Scientist: The target is bacterial riboflavin synthase: MFTGIVEEVGEVAKVERKGMAALLGVRTKFARELKDGDSVCVNGVCLTVIAVQSPLFWVEAVEETMARTNLGFLKVGDKVNLERALPATGRLGGHFVQGHVDGTGVIAGITPRLRSKIMRIRTPQELMPFIVPKGSIAVDGVSLTVVECGADWFTVSLIPFTLEHTTLGLRKVGDVVNLEVDILAKYVHHLLQGWTPPPSGDRLRQLL

The starting minibinder is: SKERKRYYRRILRLVQNYYRITKKSYKEFYKEVKKEWDSLSEFKREHDEYLLEMYRNSLEFAEEIIDFLKSLL

Computed backbone of the complex, before any changes:
């Protein structure tokens, strides 16, 4: 269980590709507090620590993770958002984040607004039903409130704390970001879709 | 329809559980923020207010879903 409250911006120190999978060595100030088997979100992707060699921890990103998330683009020197799994005496804040990326988006615009920035993210059509104004979304593991939505995009407001303490302050137009939609939006979507009748020939739909 | 109402009741239970857990977390977080408010930096205060608003939005959304589902049952 994660909250979408980034603890630290870490750095990719090693990338060891093995076919379509990879071992990632990530530098963090809290490496010595980690143990083999701990869960850590890396850019919102829940991964299992397989080794700790302070100041590095190692995770394996399997083929599907590399193909379906921006972890497949990581190279040595890249910055990543880090959050440890919520302990029994854990942090509060944010929203429920599973660390299961639903898809990726592309930053399409960044507009200054006083001390904040509005980030527009072009988003796969299949995720848009789950994204609503005032709803929550995780972007590279950062819990954010949706401001506006269009047909294939949404915007978020990045406040100064977020800009300073996450990779979102380093991002630019064209960058690929991981997206995890809100579990409440998934519940609402299932409510509306689970009882949608078949489109043709099925009289059971009409009897319900 | 009975099948539709069973489905709505299932979702209702999931959202009610979400609401209960989130409300507890909100109350605990609010208490911590209030306790430490005077010692927080401006950046930390702004971030904590943002997080409290996210809690309120999530709780309001869950309440709306709960009320809607109850009206169908």

Colleague: The structures and all effects on binding come from computational predictions, and none is measured.

Scientist: Which direction does binding move with Y7H and F61W in the binder?

Colleague: Upward, in the prediction, so both changes enter the running best. On helix 2, F61 lies against target L184 and V188, and the larger tryptophan also reaches V132, A185 and L207. On helix 1, H7 keeps the tyrosine's hydrogen bond to the backbone of target H190 but gives up its packing against H190 and W195. This variant alone can't say which change matters.

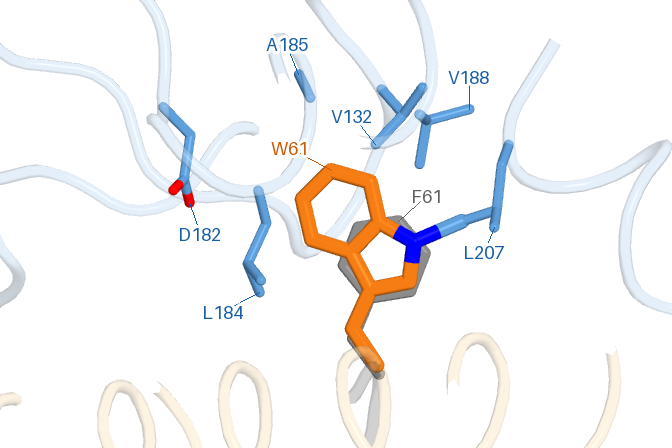
Binder change F61W among target V132, L184, A185, V188 and L207, with the old side chain gray, the new one orange and target residues blue. Each close-up shows one of several predicted models, with close polar atoms joined by dashes; the text follows the consensus of the predictions, so the two can differ.

Scientist: Is Y8I with F29Y harmful or helpful?

Colleague: Harmful, the prediction says, so neither is kept. Both sit on helix 1. Y8 rests on target L191, whereas the shorter isoleucine finds no lasting partner. F29 meets target R91, while Y29 only grazes L92. Binder L14, V15 and Y18 also lose contacts with target Y187 or I183, suggesting that this helix sits less snugly.

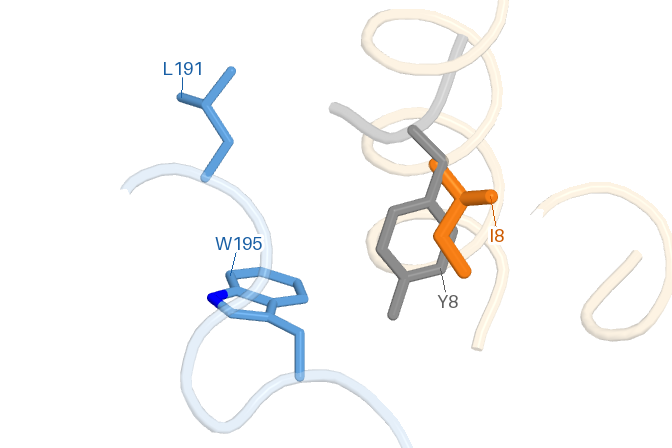
Binder change Y8I beside target L191 and W195.

Scientist: Assume A62M is introduced. Is binding predicted to drop?

Colleague: Yes, it's predicted to drop, and alanine stays. Either residue at this helix 2 position touches target L184, so the extra length brings no new partner. Meanwhile binder V15, H47 and Y50 lose target Y187, I159 and L144, respectively. The larger side chain may nudge the binder out of place.

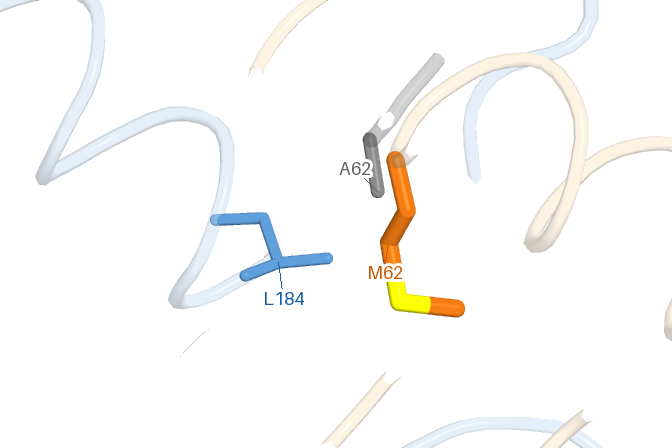
Binder change A62M next to target L184.

Scientist: Which way does binding go with A62I?

Colleague: Sharply downward, as modelled, so the running best keeps A62. Isoleucine still meets target L184, but binder Y8, V15 and Y18 lose target L191, Y187 and I183. New polar contacts with target R91 and L92 don't make up the difference. Both replacements suggest a tight space, where branching close to the backbone may be harder to accommodate than a flexible methionine.

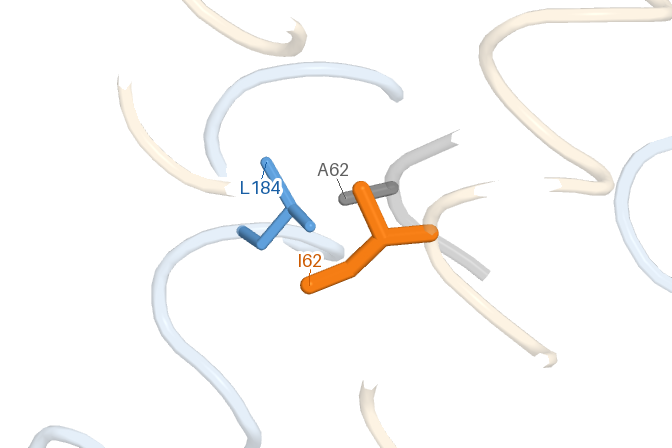
Binder change A62I next to target L184.

Scientist: Does F68L hurt or help?

Colleague: Neither, by the prediction, and it isn't adopted. F68 on helix 2 lies against target L191, W195 and L204, while the smaller leucine retains only L204. Binder E64 picks up target L207. The ring's wider reach seems dispensable, at least with another hydrophobic residue in its place.

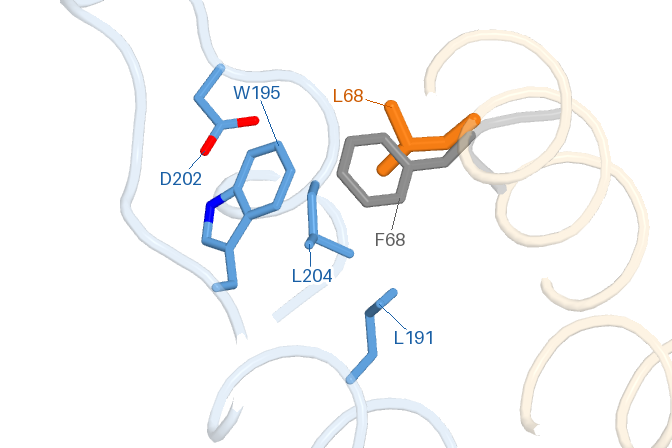
Binder change F68L with target L191, W195, D202 and L204.

Scientist: Suppose R4V and E46P go in together. Is binding expected to fall?

Colleague: Yes, it's expected to fall steeply, and both are left behind. R4 on helix 1 only skims target G194 and W195. E46 on helix 2 forms a salt bridge with target R115 and contacts I159 and P160. The variant can't be placed reliably on the target, so its contacts are unknown. Proline removes the charge and tends to break helices, making it the likelier cause, though it isn't tested alone.

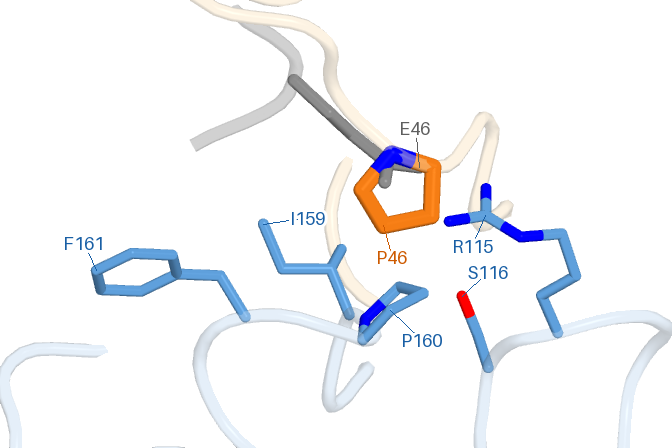
Binder change E46P, overlaid on the earlier design's pose, near target R115, I159 and P160.

Scientist: Where does binding move with W61F, which restores the phenylalanine?

Colleague: Nowhere; predicted binding stays about flat, and W61 remains. Phenylalanine keeps target L184 and L207 and trades V132, A185 and V188 for R203 and L204. Either aromatic ring seems to suit this mostly hydrophobic patch. That points toward Y7H as the source of the earlier gain, although its contacts don't explain why.

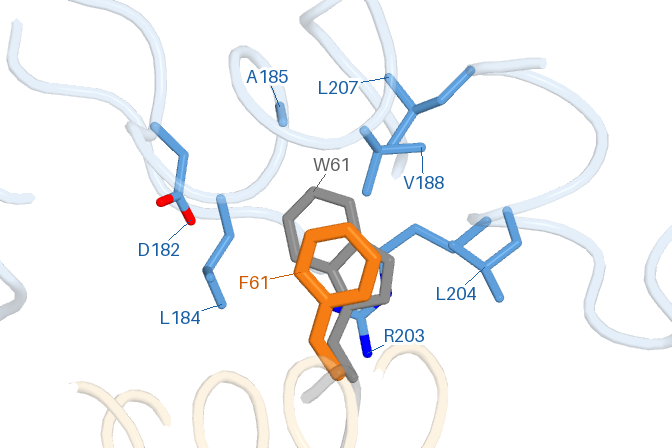
Binder change W61F among target L184, V188, R203, L204 and L207.

Scientist: Is F43M harmful or helpful?

Colleague: Helpful, according to the prediction, and it joins the running best. F43 on helix 2 contacts target P160, F161, E164 and H165. Methionine keeps all but H165, and binder E46 loses target P160. With no added contact to account for the gain, one possibility is that a flexible chain fits this surface better than a rigid ring.

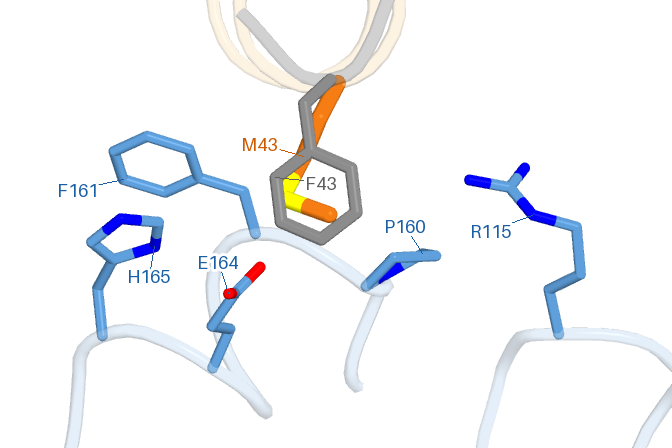
Binder change F43M against target P160, F161, E164 and H165.

Scientist: If H47V is introduced, is binding predicted to drop?

Colleague: Yes, a large drop is predicted, so histidine stays. From helix 2, H47 spans target I159 and F161, whereas valine reaches only F161. Binder M43 also loses target P160, and binder F29 loses target L92 and G93, though new contacts form with R115 and R203. A short, branched side chain probably can't fill the space the ring occupies.

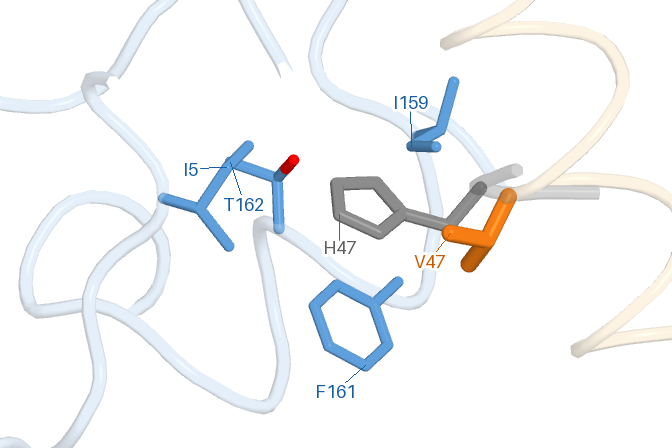
Binder change H47V near target I5, I159, F161 and T162.

Scientist: Which direction does binding take with R13K plus W61F?

Colleague: It's computed to stay about level, so neither is carried forward. Position 13 on helix 1 has no stable target contact as arginine or lysine. F61 keeps target L184 and exchanges V132 and A185 for V188, R203 and L207. Binder E60 gains a salt bridge with target R203, while binder H7 loses its hydrogen bond to target H190. These shifts may offset each other.

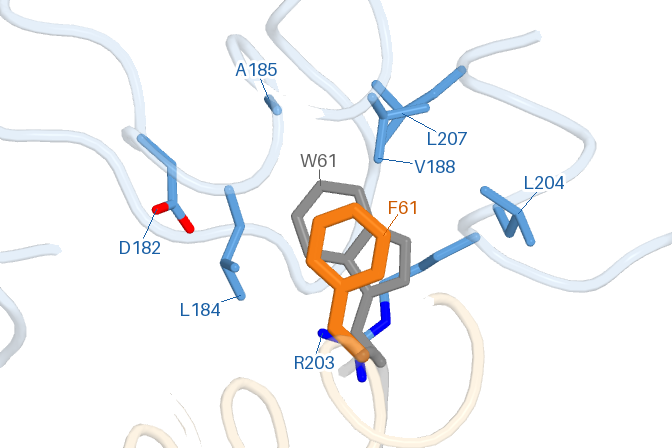
Binder change W61F with target L184, A185, V188, R203 and L207.

Scientist: Do R4T and I21V hurt or help?

Colleague: Neither, as modelled, and the running best is unchanged. Both are on helix 1. R4 brushes target G194 and T196, and threonine just brushes G194. I21 leans on target F96, a contact the shorter valine doesn't hold, while binder V15 gains target L184. Both changed positions look peripheral.

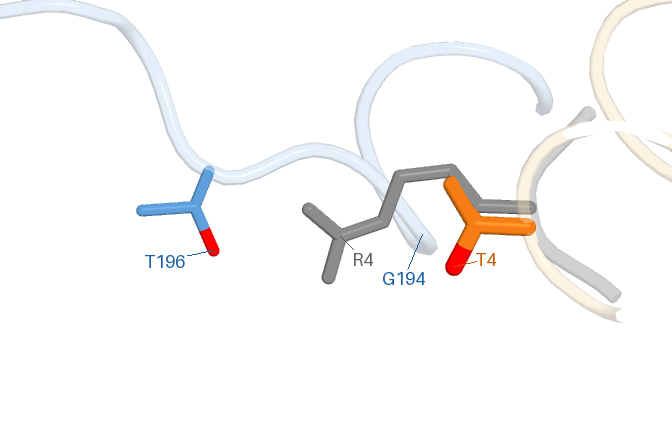
Binder change R4T near target G194 and T196.

Scientist: Assume K44R is made. Is binding expected to weaken?

Colleague: No, it's expected to hold about steady, and K44 stays. Both side chains reach from helix 2 to target F161. Each offers a long hydrocarbon stem with a positive tip, which may make them interchangeable against that ring. Added contacts elsewhere, with target P160, L184 and L204, bring no clear benefit.

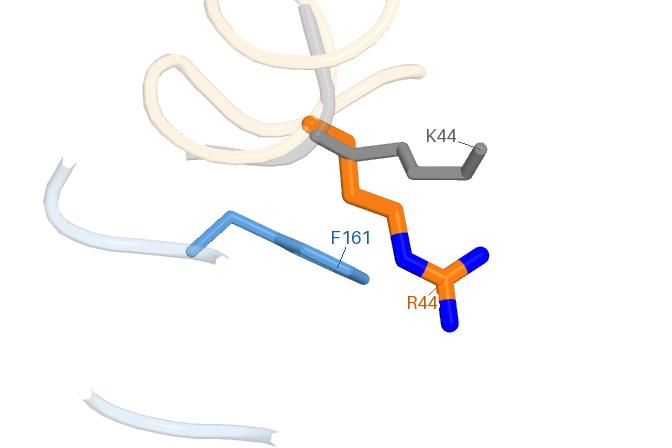
Binder change K44R beside target F161.

Scientist: Which way does binding move with L14K and L69T?

Colleague: Upward, by the prediction, and both join the running best. K14 on helix 1 lies against target Y187, and T69 on helix 2 against target L191, just as the leucines do. Binder W61 gains target D182. Lysine's stem and threonine's methyl group may preserve packing while their polar groups face water. Still, the contacts don't clearly explain the gain, and neither change can be credited alone.

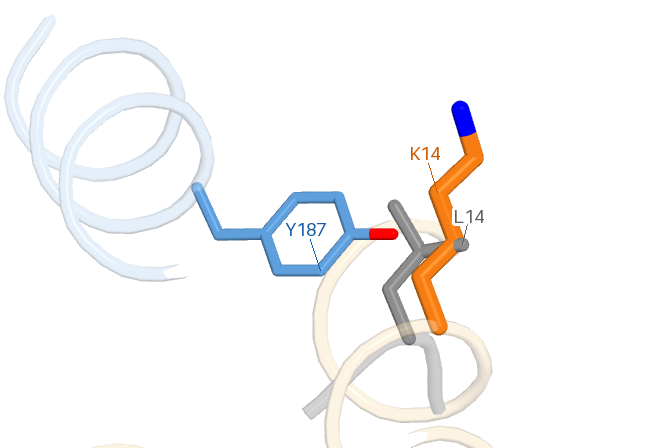
Binder change L14K beside target Y187.

Scientist: Is H47Y with Y55S harmful or helpful?

Colleague: Neither, the prediction suggests, so this helix 2 pair isn't kept. Y47 spans target I159 and F161 like histidine, which fits the idea that a ring suits this spot. Y55 rests on target G93 and hydrogen bonds to its backbone, while serine merely grazes G94. Binder I11 and M54 gain target Y187 and G94, respectively. A benefit from one change could be hiding a cost from the other.

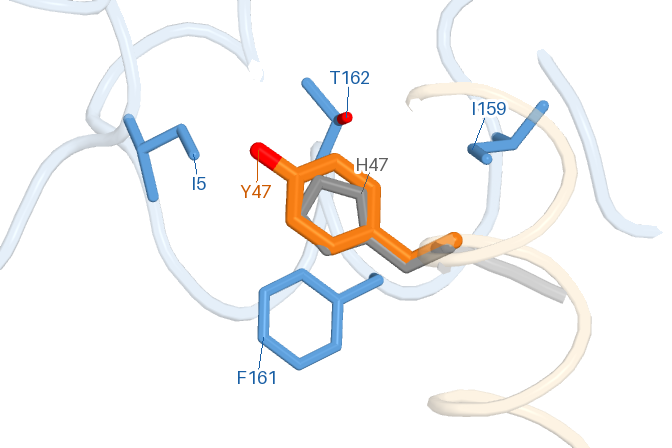
Binder change H47Y near target I5, I159, F161 and T162.

Scientist: Suppose E36K and F68Y are introduced. Is binding predicted to drop?

Colleague: No, it's predicted to stay roughly level, and neither is adopted. Position 36 on helix 1 has no persistent target partner with either charge. On helix 2, F68 contacts target W195 and L207, while tyrosine keeps W195 and swaps L207 for R203 and L204. As with leucine, position 68 appears tolerant.

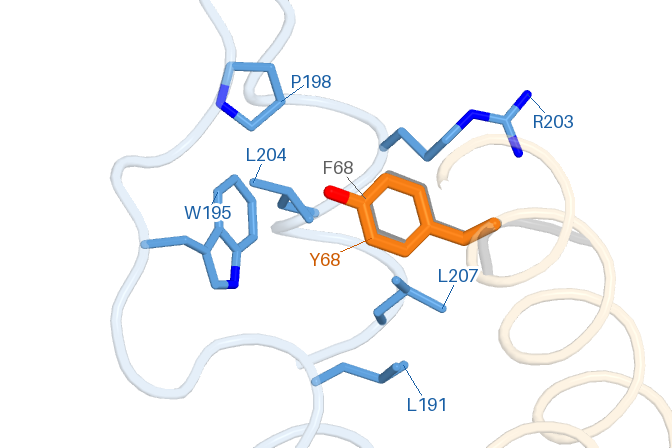
Binder change F68Y among target W195, R203, L204 and L207.

Scientist: Where does binding go with E64Q?

Colleague: Nowhere much in the prediction, so E64 remains. This helix 2 glutamate makes only glancing contact with target R203, Q206 and L207, and glutamine only with L207. The negative charge seems to contribute little despite the nearby arginine.

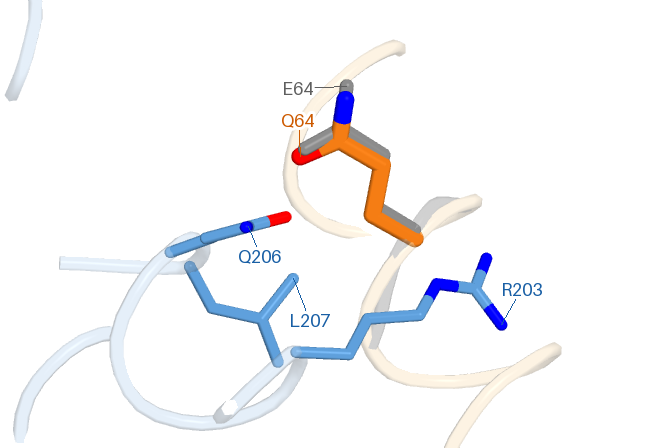
Binder change E64Q near target R203, Q206 and L207.

Scientist: Which design is best overall?

Colleague: The one carrying Y7H, L14K, F43M, F61W and L69T. Its predicted binding is far better than the starting design's, and its interface is modelled with confidence. Its sequence is: SKERKRHYRRILRKVQNYYRITKKSYKEFYKEVKKEWDSLSEMKREHDEYLLEMYRNSLEWAEEIIDFTKSLL

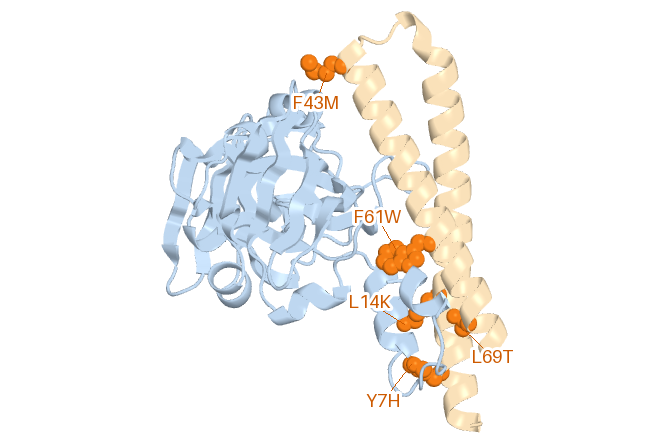
The whole final complex, with the target pale blue, the binder pale orange and side chains that differ from the start as orange spheres.

Scientist: What does this target want from a binder?

Colleague: The predictions favor covering the target's helical face at L184, Y187, V188 and L191. The binder does that with Y8, V15, Y18, I65, either tryptophan or phenylalanine at 61, and a small alanine at 62. Polar residues fit alongside them: H7 bonds to the backbone of target H190, and K14 and T69 are favored as a pair.

Around target I159, P160 and F161, the predictions favor methionine over phenylalanine at binder position 43 and a ring at 47. The best design also retains E46, paired with target R115, and its own Y50, bonded to the backbone of target T145. Binder positions 13, 36, 44, 64 and 68 tolerate the changes tried. The predictions argue against bulk at 62, valine at 47, Y8I combined with F29Y and, probably, proline within helix 2 at 46.